Designing a helical minibinder for a YODA-like plant kinase

The target was a YODA-like mitogen-activated protein kinase kinase kinase from rosids, possibly a single domain of it. Its site was a largely nonpolar surface of helices and loops, with some charged residues. All structures and effects on binding came from computer prediction, not measurement.

Target sequence: MCAVKEVTLFSDDPKSMESAKQFMQEIHLLSRLQHPNIVQYYGSETVDDKLYIYLEYVSGGSIHKLLREYGQFGELVIRSYTQQILSGLAYLHAKNTLHRDIKGANILVDPNGRVKLADFGMAKHVSLEIITIWYPLYLHLS

Starting binder sequence: QKKKKIKQIKILKIEFIKIFQFFAEQLLKSNDKNPENKKPKLQRLMRIMAKQFPKIAKKILKQ

Modelled complex:
Amino acid sequence: MCAVKEVTLFSDDPKSMESAKQFMQEIHLLSRLQHPNIVQYYGSETVDDKLYIYLEYVSGGSIHKLLREYGQFGELVIRSYTQQILSGLAYLHAKNTLHRDIKGANILVDPNGRVKLADFGMAKHVSLEIITIWYPLYLHLS
Amino acid sequence: QKKKKIKQIKILKIEFIKIFQFFAEQLLKSNDKNPENKKPKLQRLMRIMAKQFPKIAKKILKQ
């Protein structure tokens, strides 16, 4: 089972154009990322005028939704979620990527308590010019 | 390369503060029948979350 995002590619509507731009940015960034705490990208395709993104399905929902349903989290849950969020962010930053829209709605949790950072439409690749210019085979020195 | 890792930790700290603010805001919005419990809940949240940051910062420095 996977989640599907859909956007119309060729529209005169400014909101649709901005969504398509963010969508393409999300594909570009997510396709290069693989981490236990980041929503996995499975692929994308264009059918007619629509672009589809296939992503890991996270059935537990967002931290925002869970807080509304349960009111508050216990100490062990907060500790686990904080540790996992930081792990995912550290991975992104090591890949010169900033999420830029981290909020409870974009932090998902699966039924096993595994945290997944999602919604990379606002994300930005922060490339170090030295790495990008001098080492075209690598986006980050290893 | 220590400069790069220190920069990573600084950027991570900015995002960590945003995550703390989110949890704190949601904690304060909950309908607690005793509103005087808000300060102890925030102190507990700060204690729990603040302890996690040094752990990940140490990992970054070791990489």

The 63-residue binder met the site with two helices and served as the first reference, the best design so far, on which changes were made.

1. The binder was changed from R to Q at position 44 and I to A at position 56. R44 had formed a salt bridge with target E75, and I56 had rested against target L86 and A90. Predicted affinity turned out far lower. No reliable binding arrangement emerged; losing the charge, the nonpolar bulk or both may have been responsible.

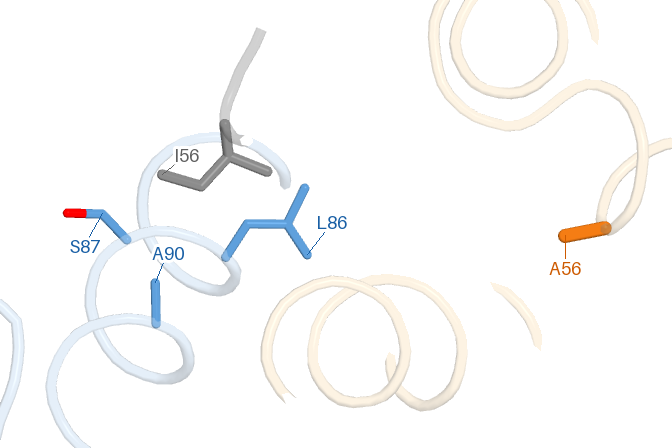
I to A at position 56 near target L86 and A90, overlaid on the earlier pose, with the old side chain gray, the new orange and target residues blue. Here and below, any dashes link polar atoms that lie close in one sampled model; the discussion ignores those that don't recur across predictions.

2. R to A at position 44 was paired with M to I at position 49, replacing the partners of target E75 and T82. Set against the reference, this was a much weaker predicted binder. Its placement was uncertain. Alanine cannot form a salt bridge and isoleucine is less flexible than methionine, but neither change was tested alone.

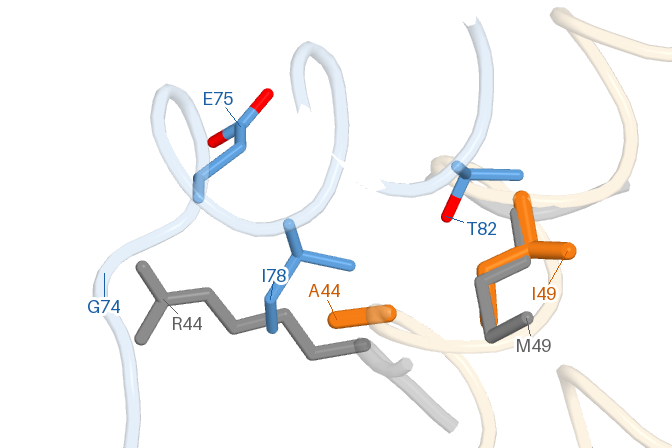
R to A at position 44 and M to I at position 49, near target E75, I78 and T82.

3. F to M at position 16 replaced a ring lying against target L86. The change severely impaired modelled binding. The binder had no dependable position, suggesting that a flexible nonpolar chain could not stand in for the ring.

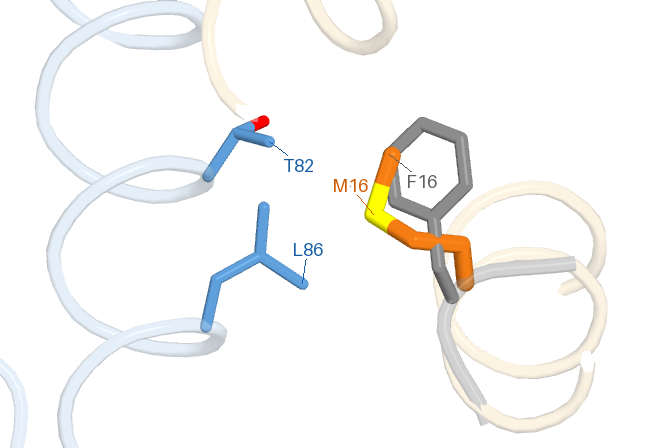
F to M at position 16 near target T82 and L86, overlaid on the earlier pose.

4. This design combined F to L at position 23 with Q to F at position 52. F23 had touched target I63, L67 and F73, and Q52 target R79 and T82. The target was expected to be held far more weakly. No convincing complex formed. Leucine may have underfilled a nonpolar patch, or phenylalanine crowded polar neighbours.

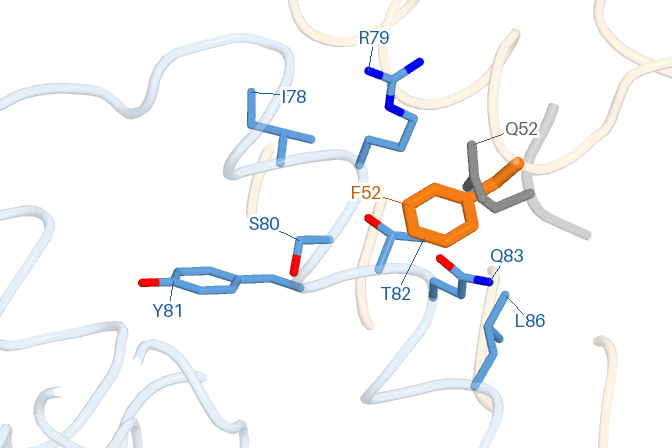
Q to F at position 52 near target R79, T82 and Q83, overlaid on the earlier pose.

5. Q to V at position 8 altered a residue that lay against target A94. Predicted affinity appeared lower than the reference's. The binder moved, bringing V8 to target L128 and I133 and binder I11 to target L98. These nonpolar contacts apparently did not make up for the displacement.

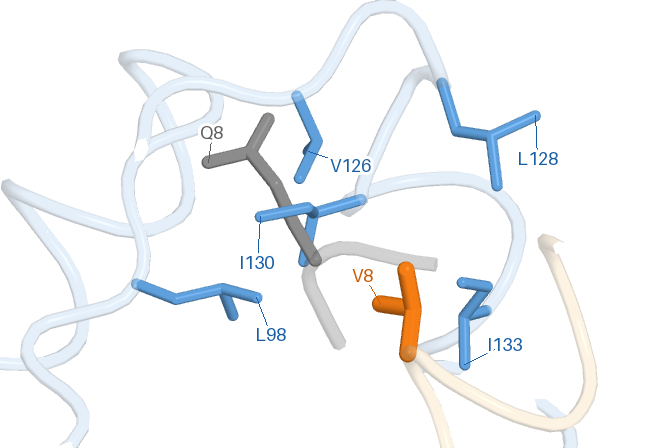
Q to V at position 8 near target L128 and I133, with the old binder overlaid on the new pose.

6. The changes were K to H at position 4, Q to V at position 8 and Q to E at position 52. The old residues had touched target L128, A94, and R79 and T82, respectively. Incorporating them left computed affinity about the same. H4 grazed target A94, N96 and L128, V8 met H93 and A94, and E52 added a salt bridge to R79. Binder K7 reached target L128, while binder F23 left I63. Gains and losses may have cancelled.

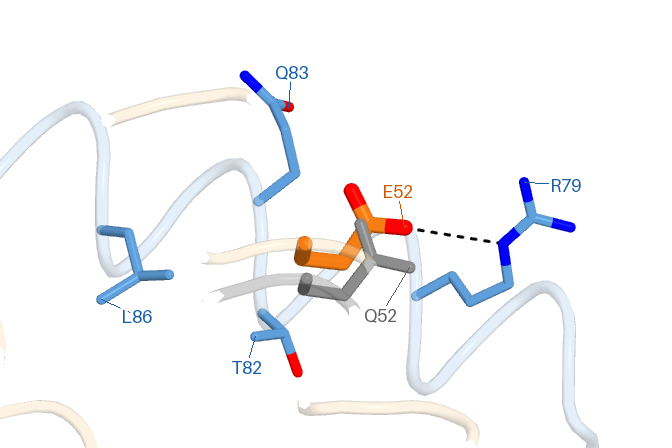
Q to E at position 52 near target R79 and T82.

7. This design made L to H at position 12, L to V at position 45 and Q to K at position 52. L12 had nestled among target L86, L89, A90 and H93; L45 had touched I78, and Q52 had touched R79 and T82. Predicted affinity fell sharply. The complex was poorly defined. Burying a polar ring, shortening a nonpolar contact and placing a positive charge beside R79 were all plausible causes.

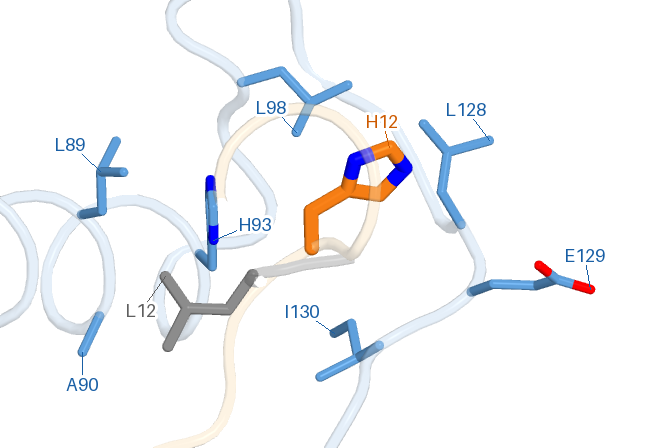
L to H at position 12 near target L89, A90 and H93.

8. K to S at position 4 shortened a side chain that rested on target L128. The variant was a weaker predicted binder than the reference. S4 made no lasting contact, probably being too short to reach.

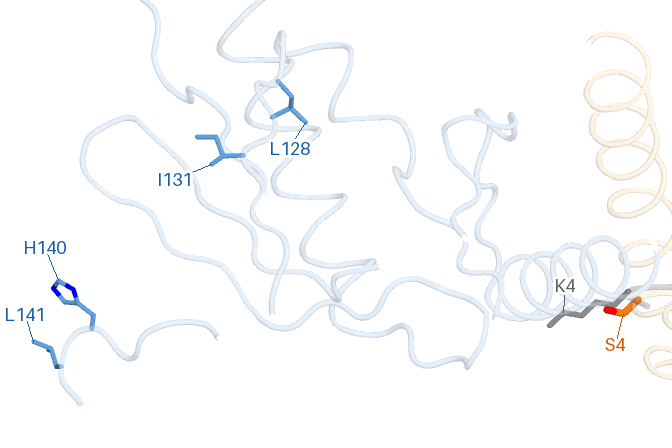
K to S at position 4 near target L128.

9. K to E at position 10 and K to Y at position 13 replaced lysines with no persistent target contact. The pair improved modelled binding and became part of the reference. Neither new residue engaged the target steadily, and binder F23 lost target I63, so contacts did not explain the gain. Reduced repulsion within the lysine-rich helix was one possibility.

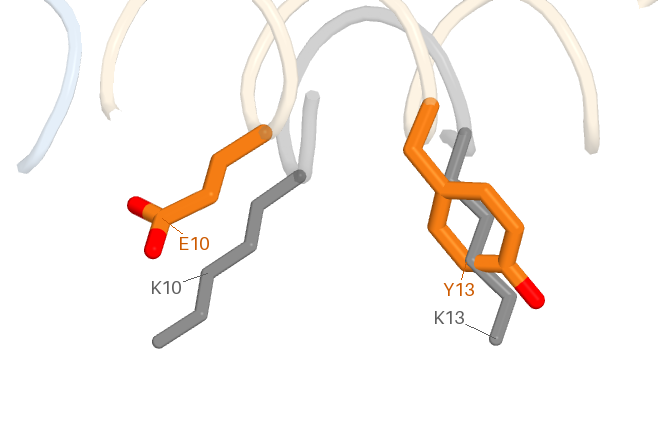
K to E at position 10 and K to Y at position 13, with no target residue close enough to draw.

10. I to L at position 11 reshaped a side chain touching target H93 and I131. The predicted hold on the target was far weaker. L11 lost its contacts and the binder moved. Binder E15 gained hydrogen bonds to target H93 and the H99 backbone, but binder Q8 left A90 and A94, and binder L12 left L86. Isoleucine's particular shape seemed to help seat the helix.

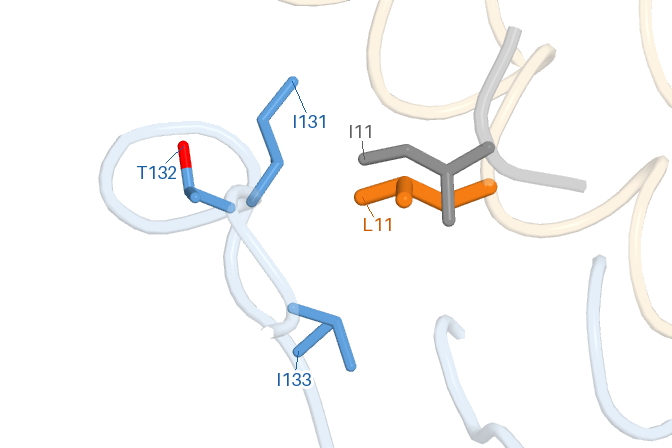
I to L at position 11 near target I131 and I133, with the old binder overlaid on the new pose.

11. K to H at position 4 replaced a lysine that now only brushed target L128. Computed affinity seemed about equal to the reference's, and the change was not kept. H4 lay more fully against L128, apparently too small a difference to matter.

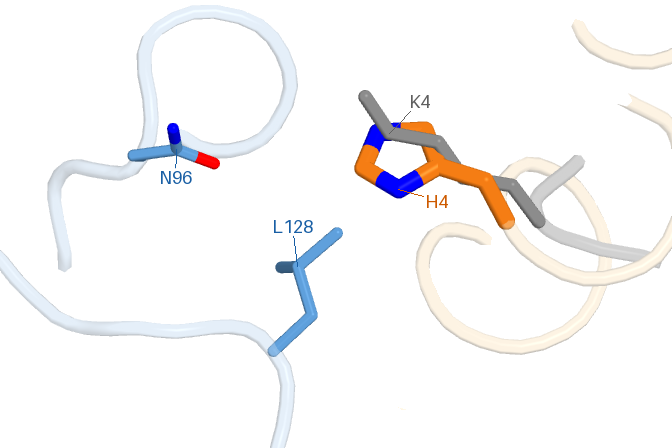
K to H at position 4 near target N96 and L128.

12. The changes were I to W at position 11, E to L at position 15 and I to Y at position 56. I11 had touched target H93 and I131, E15 had touched L89 and hydrogen-bonded to Y135, and I56 had met L86 and A90. Together they greatly reduced predicted affinity. No trustworthy placement was found, perhaps because the large rings crowded the interface or the hydrogen bond was lost.

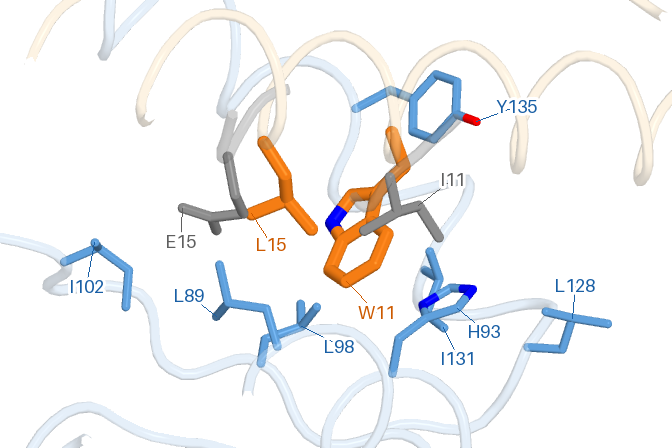
I to W at position 11 and E to L at position 15, near target L89, H93, I131 and Y135.

13. I to F at position 60 enlarged a residue in contact with target A90. Modelled affinity came out far lower. F60 met target A94 instead. Binder I56 traded A90 for S87, while binder Q8 left A94 and switched its backbone hydrogen bond from A90 to H93. The ring was probably too bulky here.

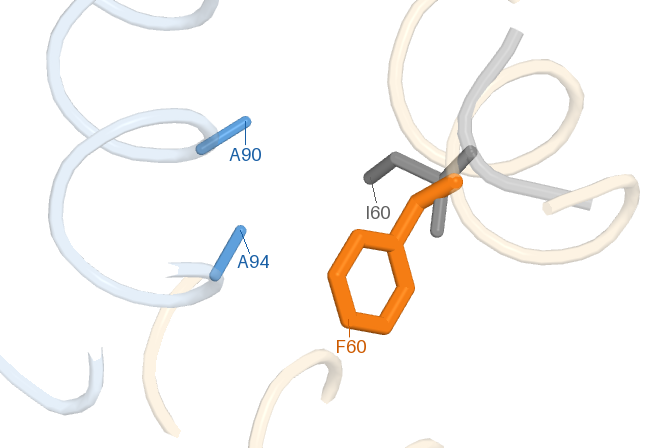
I to F at position 60 near target A90 and A94.

14. P to N at position 54 replaced a second-helix proline with no regular target contact. This was a stronger predicted binder and became the reference. N54 also stayed clear, but binder F22, F23 and F53 gained target H64, I63 and L86, respectively, although binder Q8 lost A94. Proline disrupts helical hydrogen bonding, so its removal may have let the helices settle better.

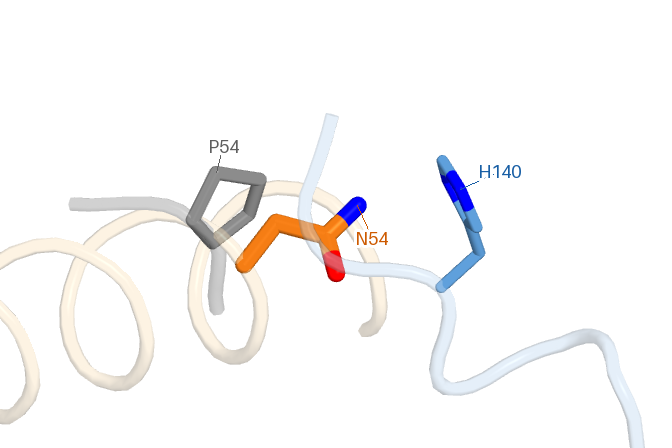
P to N at position 54 near target H140.

15. This design combined K to H at position 4, Q to V at position 8 and F to Y at position 53. K4 had skimmed target E129, Q8 had hydrogen-bonded to the A90 backbone, and F53 had touched L86 and L139. The set improved predicted binding and was carried forward. H4 lay against target A94 and L128 and hydrogen-bonded to the A94 backbone, V8 met H93, and Y53 retained L86. Binder I56 lost target S87 and A90. Since H4 alone had been neutral and V8 alone unfavorable in earlier references, context probably mattered, and no single change could be credited.

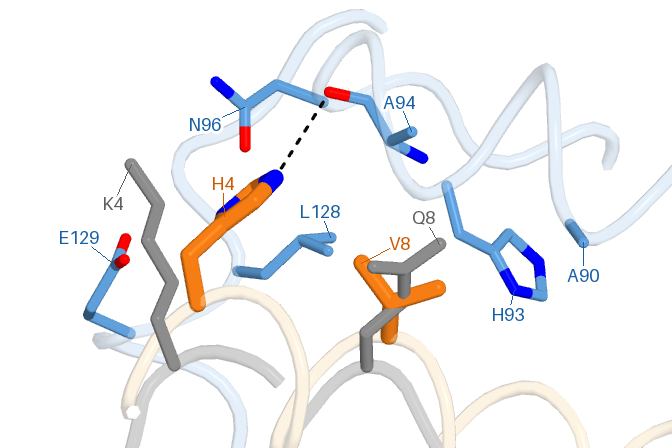
K to H at position 4 and Q to V at position 8, near target H93, A94 and L128.

16. The changes were F to Y at positions 16 and 23 and R to H at position 44. F16 had touched target L86, F23 had touched L67 and F73, and R44 had paired with E75. The target was expected to be held more weakly. Y16 only skirted L86, Y23 kept its partners, and H44 offered E75 a hydrogen bond in place of the salt bridge. Binder M49 and Q52 lost target T82 and Q83, respectively. Hydroxyls in nonpolar surroundings or the weaker pairing could have been the cost.

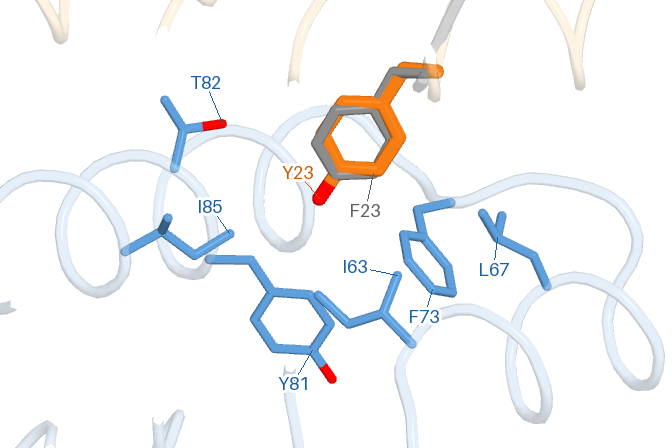
F to Y at position 23 near target I63, L67 and F73.

17. E to R at position 15 reversed the charge of a residue resting on target L89. Computed affinity appeared lower than the reference's. R15 still touched L89 and binder M49 gained target I78, so contacts gave no clear explanation. Repulsion from nearby target R100 was possible.

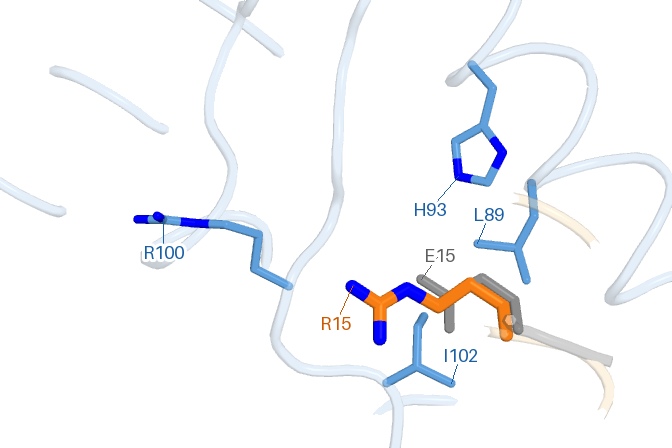
E to R at position 15 near target L89, H93 and R100.

18. V to K at position 8 and Y to P at position 53 replaced the partners of target H93 and L86. Incorporating them cut predicted affinity steeply. The binder could not be placed reliably. Lysine may have brought charge into a tight space, or proline distorted the second helix.

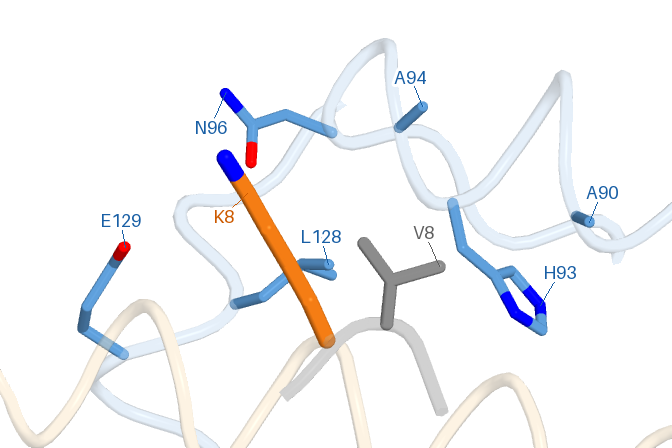
V to K at position 8 near target H93 and A94, overlaid on the earlier pose.

Design 15 was the best overall, with a confidently modelled interface and far better predicted binding than the start. It carried H4, V8, E10, Y13, Y53 and N54.

Final binder sequence: QKKHKIKVIEILYIEFIKIFQFFAEQLLKSNDKNPENKKPKLQRLMRIMAKQYNKIAKKILKQ

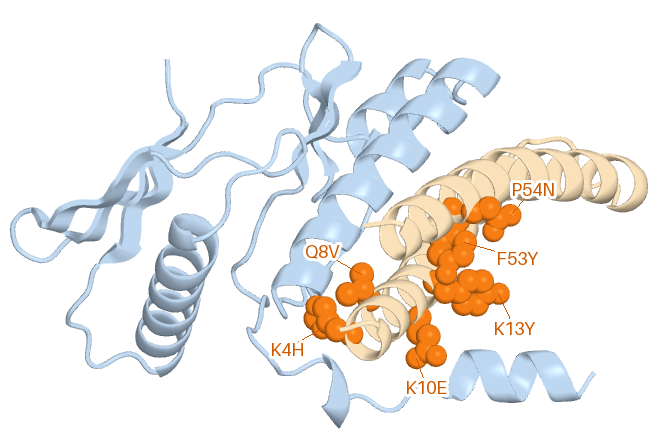
The final complex, with the target pale blue, the binder pale orange and side chains differing from the start as orange spheres.

The predictions favored a closely fitted nonpolar core: binder L12, F16, I19, Y53 and I56 along the target helix from Q83 to H93, and F22 and F23 around target L67. Single changes supported isoleucine at positions 11 and 60, phenylalanine at 16 and glutamate over arginine at 15. Position 4 suited a side chain able to reach target L128, and V8 was tolerated only in combinations that included H4. Binder R44 opposite target E75 and polar Q52 beside R79 seemed worth keeping, though neither was tested alone. Away from the core, the predictions favored E10 with Y13 and a second helix without P54. They argued against extra bulk near target A90, charge reversal at position 15, and assuming that one nonpolar side chain could replace another.